Engineer: The target is the bacterial sulfurtransferase-like selenium metabolism protein YedF, or possibly one domain of it: MVMCGTDSLGSGDRELGGKLMTSFLRTLEEMGEELWQLVFVNSGVKLAIETSEVLDDLKRLERNGTTILVCGTCLTHFELLEKKQVGVTTNMLDIVTAMQLADKVINV

The starting nanobody, numbered sequentially along its chain: QVQLQESGGGLVQAGGSLRLSCAASGSTSRINYMGWYRQAPGKEREQVAGITRGGTPLYADSVKGRFTISRDNDTVYLQMNSLKPEDTAVYYCAAYARNPGRRYAHILYWGQGTQVTVSS

Predicted complex (target, then binder):
């Protein structure tokens, strides 16, 4: 399981963090069948909306068998619920359930 | 393969109780989670309670203190107390079983669903 807590990889320069997140998500395709779930919470939900630069990358991951979970409370907070274009809108109970089942949880 | 059979749904007045059961059969040794989801008309299916192989239950905030999940081997139970009209839904048993053909993955299995109707 990979959990993205923000739309930027790491803290510091936001422009660089955005580029790093894009590179990270594209590199996740190399995991193939070993990537069960990809989870977006907080500002990370912005990566799953219609204007996201990584939207096509996420759609490829989903088509190739990765389950993508997107925090519904977070989408509602940002007024993005109707703009999500990839993944399943879920809640914290589903996310914690997935964390308990995963062999590894990787936070970025 | 995992098969799930629900029972115990029905009609009840507000403030009443129901007990749902779900029996798993087939390749049940791979099951690491059993739980209950519900789908009200016009709404998305949502988890209400779940229990892992370790036995720690988790609950949705909307049912905490009213619903109790328990597991006895390959059977999971949902005790629903102090029922409210908003609890009206089709209740589905669910199980996550480890995928034998895909490392780190689980397969999600569903029951057929049982109707719970809470009248005011």
């Amino acid at each position: 399981m990979v959990m993205c807590g923000t739309d930027s990889l790491g803290s510091g320069d936001r422009e660089l963090g955005g580029k790093l997140m894009t590179s990270f998500l594209r590199t996740l395709e190399e995991m193939g069948e070993e990537l069960w779930q990809l989870v977006f919470v907080n500002s990370g939900v912005k990566l799953a909306i219609e204007t996201s630069e990584v939207l096509d990358d996420l759609k490829r991951l989903e088509r190739n068998g990765t389950t993508i979970l997107v925090c519904g409370t977070c989408l509602t907070h940002f007024e993005l619920l109707e703009k999500k274009q990839v993944g399943v809108t879920t809640n914290m109970l589903d996310i914690v359930t997935a964390m308990q089942l995963a062999d590894k949880v990787i936070n970025v | 393969q995992v098969q799930l059979q629900e029972s115990g749904g029905g009609l009840v007045q507000a403030g009443g109780s129901l007990r749902l059961s779900c029996a798993a059969s087939g390749s049940t040794s791979r099951i690491n989670y059993m739980g209950w989801y519900r789908q009200a008309p016009g709404k998305e299916r949502e988890q209400v309670a779940g229990i892992t192989r370790g036995g720690t239950p988790l609950y949705a905030d909307s049912v905490k203190g009213r619903f109790t999940i328990s597991r006895d081997n390959d059977t999971v139970y949902l005790q629903m107390n102090s029922l409210k009209p908003e609890d009206t839904a089709v209740y589905y048993c669910a199980a996550y079983a480890r995928n034998p053909g895909r490392r780190y993955a689980h397969i999600l299995y569903w029951g057929q669903g049982t109707q719970v109707t809470v009248s005011s």

Analyst: All structures and binding outcomes here are computed, and none has been checked by experiment.

Engineer: If the binder carried p.Tyr104Glu, would its predicted binding get stronger?

Analyst: No, it would weaken instead. Tyr104, in the binder's CDR3, rests against the target's Glu34 and Asp103. Glutamate loses the Glu34 contact and puts a negative charge beside Asp103, so repulsion is a likely cause.

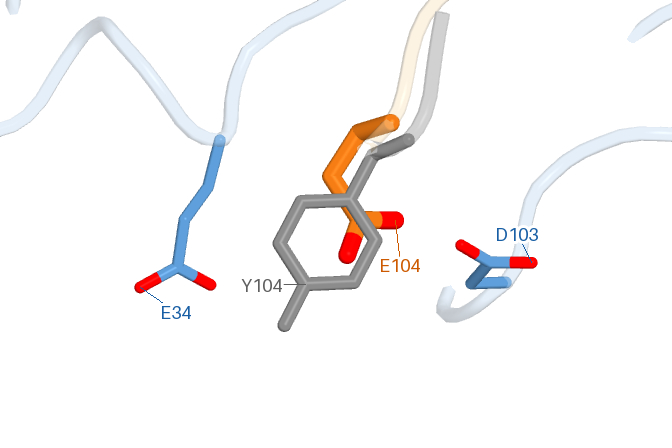
p.Tyr104Glu beside the target's Glu34 and Asp103, with the old side chain gray, the new one orange and target residues blue. In every panel, a dashed line is a polar contact in that particular model; the text goes by what most predictions agree on, which may be fewer bonds.

Engineer: True or false: p.His106Arg strengthens predicted binding.

Analyst: False; it gets weaker. His106 in CDR3 lies against the target's Trp36 and Leu101. Arginine keeps Trp36 and adds a salt bridge to Asp103, but trades packing against Leu101 for a hydrogen bond to its backbone. The binder's Ala105 also leaves Trp36, and its Arg102 loses hydrogen bonds to the backbone of the target's Leu35 and Gly65. These losses seem to outweigh the new charge pair.

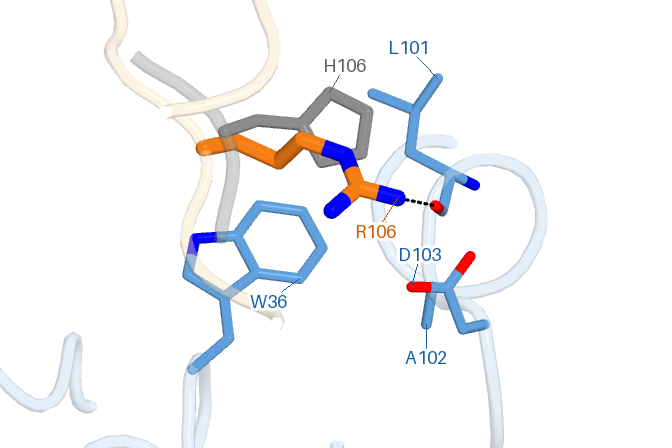
p.His106Arg with the target's Trp36, Leu101 and Asp103.

Engineer: Would p.Arg102Glu help or hurt the modelled interaction?

Analyst: Hurt, badly. Arg102 in CDR3 hydrogen-bonds to the backbone of the target's Glu33, Leu35 and Gly65. The variant has no reliable docked position, but glutamate cannot donate those bonds and would probably be repelled by Glu33 and Glu34.

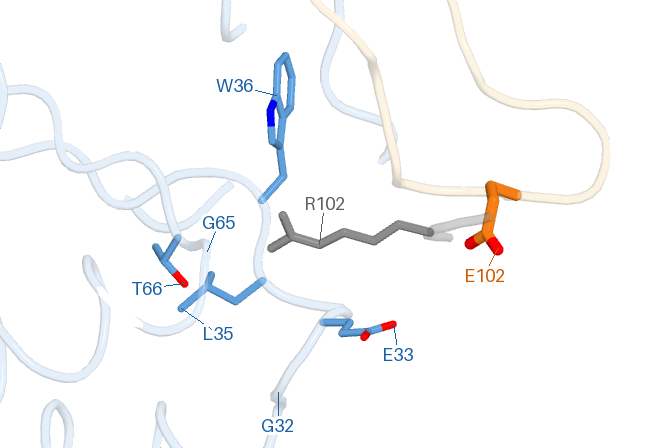
p.Arg102Glu laid onto the incumbent's pose, near the target's Glu33, Leu35 and Gly65.

Engineer: What happens to binding in the p.Leu58Phe + p.Tyr96Arg + p.Tyr104Gln variant?

Analyst: It likely falls sharply. In the incumbent, Leu58 in CDR2 meets the target's Leu93, Val96 and Gln100, Tyr96 in CDR3 covers Trp36 and Leu101, and Tyr104 touches Glu34 and Asp103. No dependable complex emerges. A charge on the hydrophobic Trp36 and Leu101 patch is one suspect, but the edits cannot be separated.

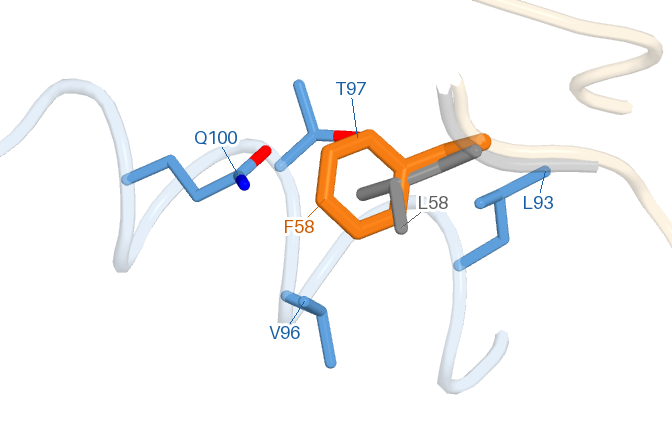
p.Leu58Phe laid onto the incumbent's pose, near the target's Leu93, Val96 and Gln100.

Engineer: If the binder carried p.Arg98Val + p.Arg102Leu + p.His106Asn, would predicted binding get stronger?

Analyst: No, it would weaken greatly, and its placement becomes uncertain. These CDR3 edits remove the side chains behind Arg98's salt bridge to the target's Asp103, Arg102's bonds to the target backbone, and His106's contact with Trp36 and Leu101. Any of those losses could matter.

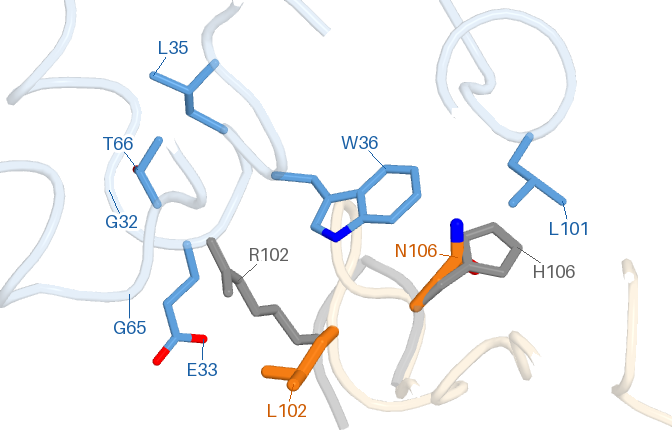
p.Arg102Leu + p.His106Asn laid onto the incumbent's pose, near the target's Glu33, Leu35, Trp36 and Leu101.

Engineer: True or false: p.Tyr104Leu strengthens predicted binding.

Analyst: False; it gets weaker. Leucine touches the target's Glu34 and Asp103 just as tyrosine does, and the binder's His106 even gains a backbone hydrogen bond to Trp36. The contacts don't explain the drop, though a purely nonpolar side chain may suit those carboxylates poorly.

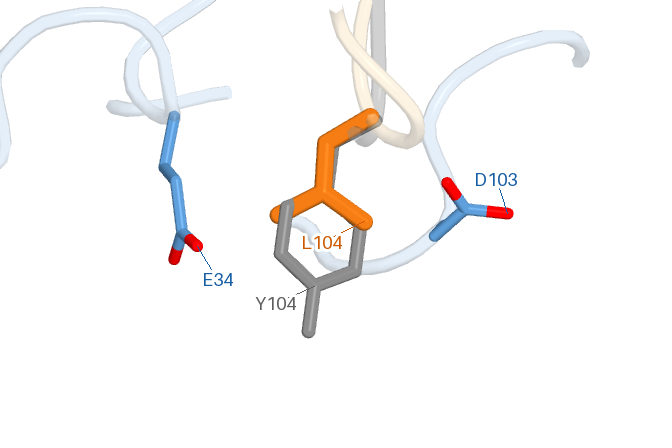
p.Tyr104Leu beside the target's Glu34 and Asp103.

Engineer: Would p.Tyr104His + p.His106Tyr help or hurt the modelled interaction?

Analyst: Help, and this becomes the incumbent. His104 keeps contact with the target's Glu34 and Asp103 and adds a hydrogen bond to Asp103. Tyr106 still covers Trp36 and Leu101 while adding a hydrogen bond to Leu101's backbone. Each ring gains a polar contact without giving up packing, which plausibly explains the gain, although neither can be credited alone.

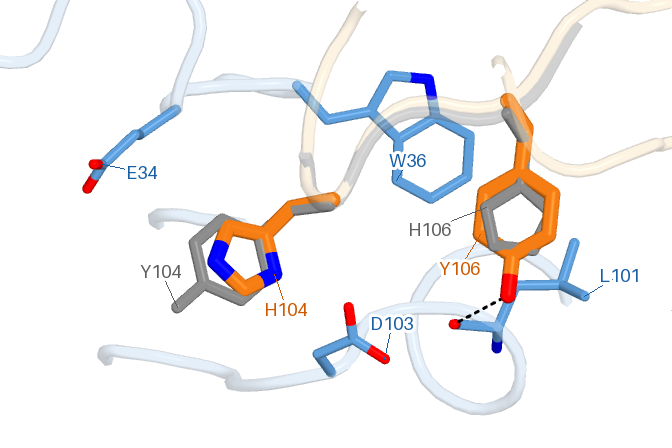
p.Tyr104His + p.His106Tyr with the target's Glu34, Trp36, Leu101 and Asp103.

Engineer: What happens to binding in the p.Tyr33Ser + p.Thr52Ile + p.Arg103Leu variant?

Analyst: It likely goes down. At CDR1 position 33, the small serine keeps the target's Leu101 but loses Thr97. Ile52 in CDR2 meets Gln100 and Leu101, as threonine does. Leucine at CDR3 position 103 gives up a salt bridge to Glu34 and only grazes Glu33 and Glu34. In the binder's framework, Tyr37 gains a hydrogen bond to Asp94, while Gln47 exchanges its bonds to Asp94 and Thr97 for backbone-mediated ones with Asn91 and Asp94. The lost ring and salt bridge are both plausible causes.

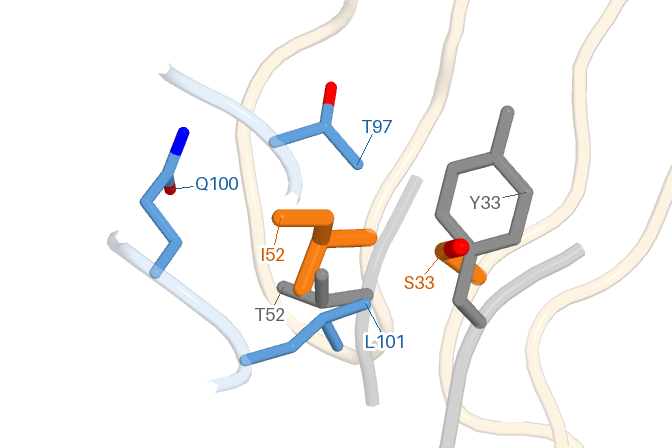
p.Thr52Ile + p.Tyr33Ser with the target's Thr97, Gln100 and Leu101.

Engineer: If the binder carried p.Thr52Val, would predicted binding get stronger?

Analyst: Yes, it would, and the edit joins the incumbent. Valine touches the same target residues, Gln100 and Leu101, and the binder's Tyr37 gains a hydrogen bond to Asp94. Valine keeps threonine's shape but has a methyl in place of the hydroxyl, which probably suits Leu101 better.

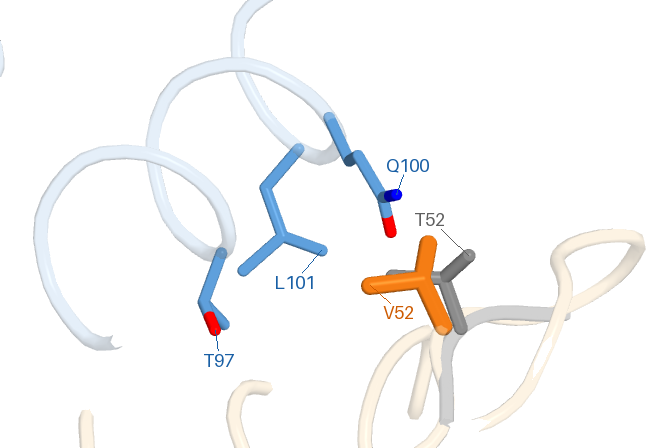
p.Thr52Val with the target's Thr97, Gln100 and Leu101.

Engineer: True or false: p.Leu58Tyr + p.Tyr96Lys strengthens predicted binding.

Analyst: False; it gets much weaker, with no trustworthy pose. Leu58's contact with the target's Leu93 must now be made by a bulkier ring, and a charged chain replaces Tyr96 against Trp36 and Leu101. Either could be responsible.

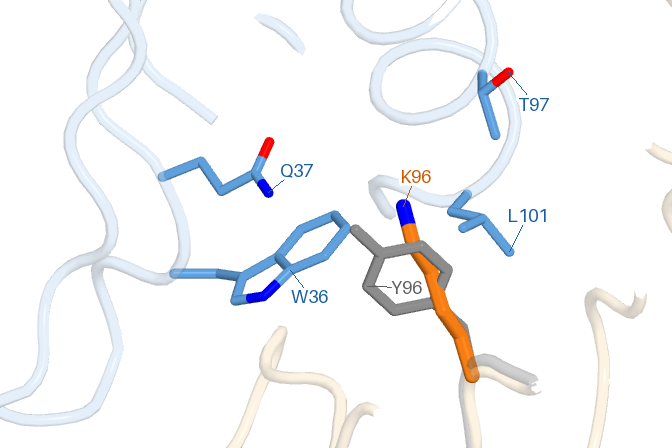
p.Tyr96Lys laid onto the incumbent's pose, near the target's Trp36 and Leu101.

Engineer: Would p.Tyr33Met + p.Tyr96Ile + p.Tyr106Met help or hurt the modelled interaction?

Analyst: Hurt, by a wide margin. Met33 retains the target's Thr97 and Leu101. Met106 retains Trp36 and Leu101 but loses the hydrogen bond to Leu101's backbone. Ile96 reaches Leu101 but not Trp36, which the binder's Ala105 also leaves. Gln47 swaps its Asp94 bond for a backbone bond to Asn91. Hydrophobicity alone apparently cannot replace this set of rings.

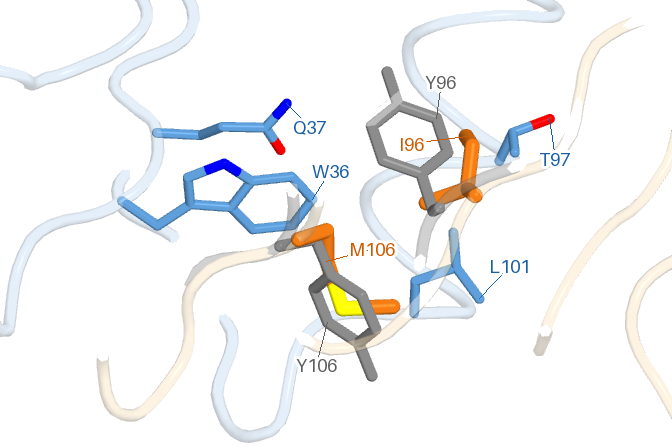
p.Tyr106Met + p.Tyr96Ile with the target's Trp36, Thr97 and Leu101.

Engineer: What happens to binding in the p.Ala105Val variant?

Analyst: It likely stays put, so the incumbent keeps alanine. The larger CDR3 side chain holds on to the target's Trp36 and reaches Glu34 too, but the binder's Arg102 loses its bond to Leu35's backbone. The two effects may cancel.

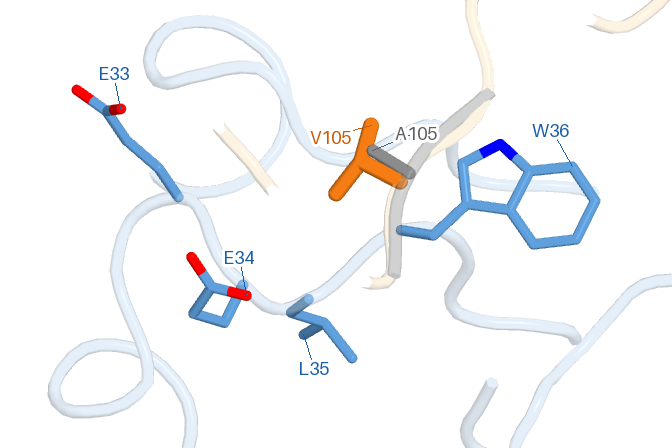
p.Ala105Val with the target's Glu34, Leu35 and Trp36.

Engineer: If the binder carried p.Leu58Asp + p.Tyr59Val + p.Tyr96Phe, would predicted binding get stronger?

Analyst: No, it would weaken greatly, leaving the binder without a convincing placement. Aspartate puts a charge where Leu58 meets the target's Leu93, which neighbouring Tyr59 only brushes. Phenylalanine keeps the ring that faces Trp36 and Leu101 but lacks the hydroxyl. Asp58 looks the harshest change, so this says little about Phe96 by itself.

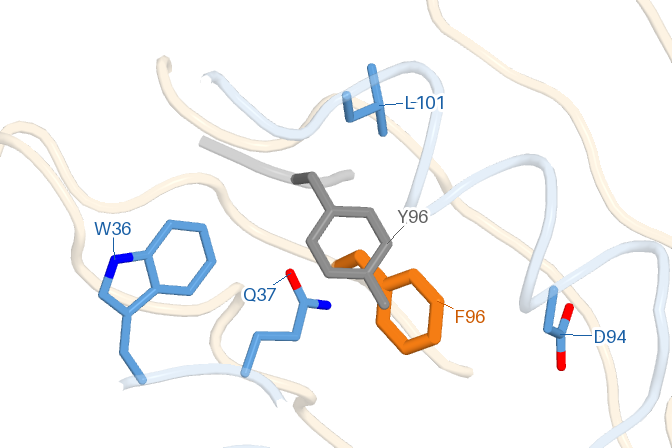
p.Tyr96Phe with the target's Trp36, Gln37, Asp94 and Leu101.

Engineer: True or false: p.Tyr96Ile alone strengthens predicted binding.

Analyst: False; it gets far weaker. Isoleucine keeps the target's Leu101 but loses Trp36, and the binder's Tyr37 loses its bond to Asp94. New contacts from Leu58 to Val96 and from His104 to Glu34 don't compensate. This edit could by itself account for the drop alongside the methionines.

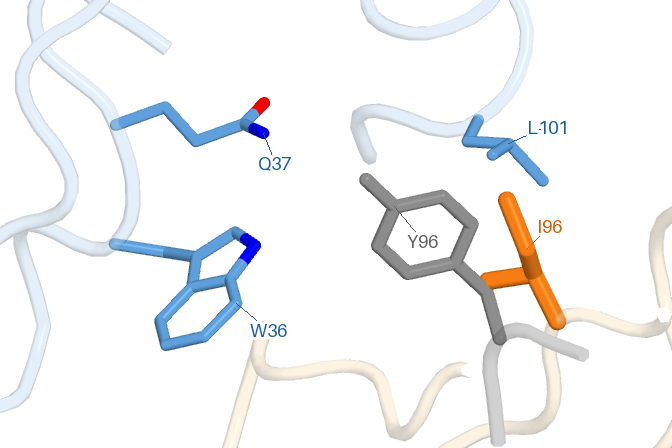
p.Tyr96Ile with the target's Trp36, Gln37 and Leu101.

Engineer: Would p.Tyr33Val + p.Val52Ala + p.His104Lys help or hurt the modelled interaction?

Analyst: Hurt, severely, and no credible complex forms. The first two edits shrink side chains that meet the target's Thr97, Gln100 and Leu101. The third replaces the histidine bonded to Asp103. Lysine's charge should suit an aspartate, so lost packing may be the problem, but no edit is isolated.

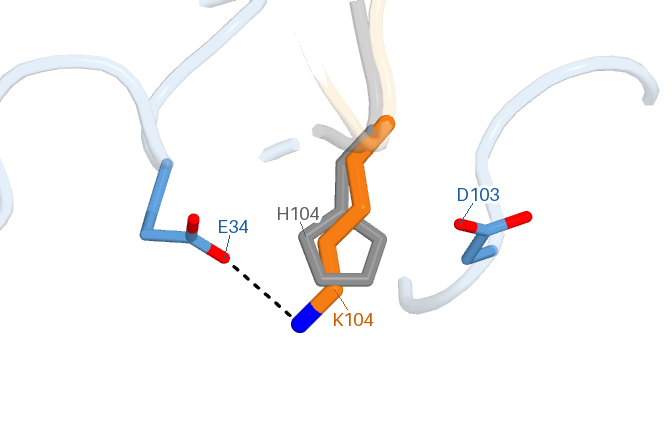
p.His104Lys laid onto the incumbent's pose, beside the target's Glu34 and Asp103.

Engineer: What happens to binding in the p.Tyr96Val variant?

Analyst: It likely drops steeply. Like isoleucine, valine touches the target's Leu101 but misses Trp36. Again the binder's Tyr37 loses Asp94 while Leu58 picks up Val96. Short, branched side chains seem unable to span the patch that tyrosine covers.

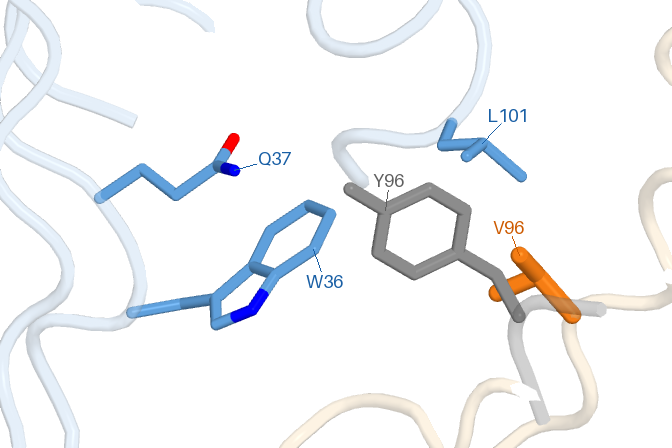
p.Tyr96Val with the target's Trp36, Gln37 and Leu101.

Engineer: If the binder carried p.Asn32Arg + p.Arg102His + p.Ala105Val, would predicted binding get stronger?

Analyst: Yes, it would, and all three edits are kept. Arg32 in CDR1 only skims the target's Leu101, as asparagine does. His102 gives up arginine's bonds to the target backbone, instead lying against Glu33 and Glu34 and hydrogen-bonding to both. Val105 meets Glu34 as well as Trp36. Elsewhere, the backbones of the binder's Thr56 and Tyr106 bond to Gln100 and Trp36 respectively, Leu58 gains Val96, and Tyr37 loses Asp94. Since p.Ala105Val alone makes little difference, the gain presumably involves the other edits or the combination.

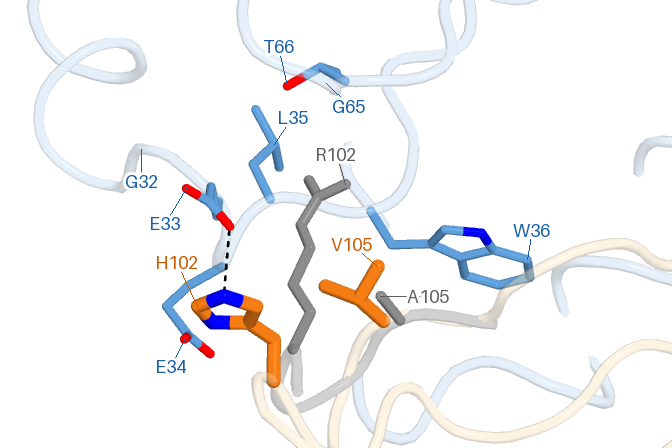
p.Arg102His + p.Ala105Val with the target's Glu33, Glu34, Leu35 and Trp36.

Engineer: Which design is best overall?

Analyst: That last one, carrying p.Asn32Arg + p.Thr52Val + p.Arg102His + p.Tyr104His + p.Ala105Val + p.His106Tyr. It is predicted to bind far better than the start, with a confidently modelled interface: QVQLQESGGGLVQAGGSLRLSCAASGSTSRIRYMGWYRQAPGKEREQVAGIVRGGTPLYADSVKGRFTISRDNDTVYLQMNSLKPEDTAVYYCAAYARNPGHRHVYILYWGQGTQVTVSS

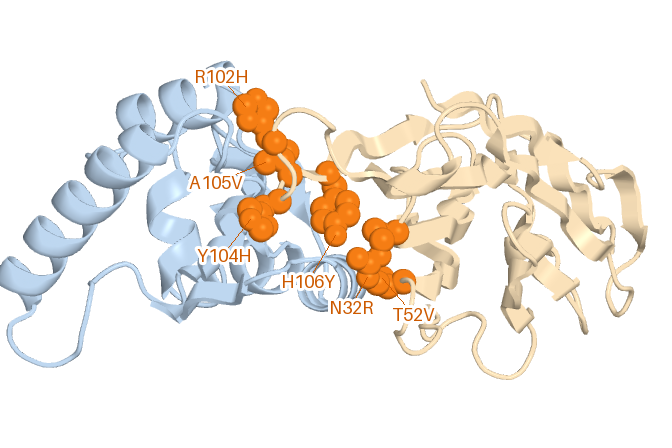
The final complex, with the target pale blue, the binder pale orange and side chains that differ from the start as orange spheres.

Engineer: What does this target want from a binder?

Analyst: The predictions favor aromatic cover over the target's Trp36 and Leu101, from the binder's Tyr96 and Tyr106. Along the target's helical stretch from Leu93 to Leu101, they favor Tyr33 and nonpolar Val52 and Leu58, with Gln47 hydrogen-bonding to Asp94 and Thr97. At the target's acidic Glu33, Glu34 and Asp103, they favor hydrogen-bond donors: His102, His104 and the salt-bridging Arg98. Position 105 accepts alanine or valine.

They disfavor acidic side chains at binder positions 102 and 104, leucine at 104, and short, branched ones at 96. They also warn against adding a salt bridge at the cost of existing packing and hydrogen bonds, as arginine does at 106.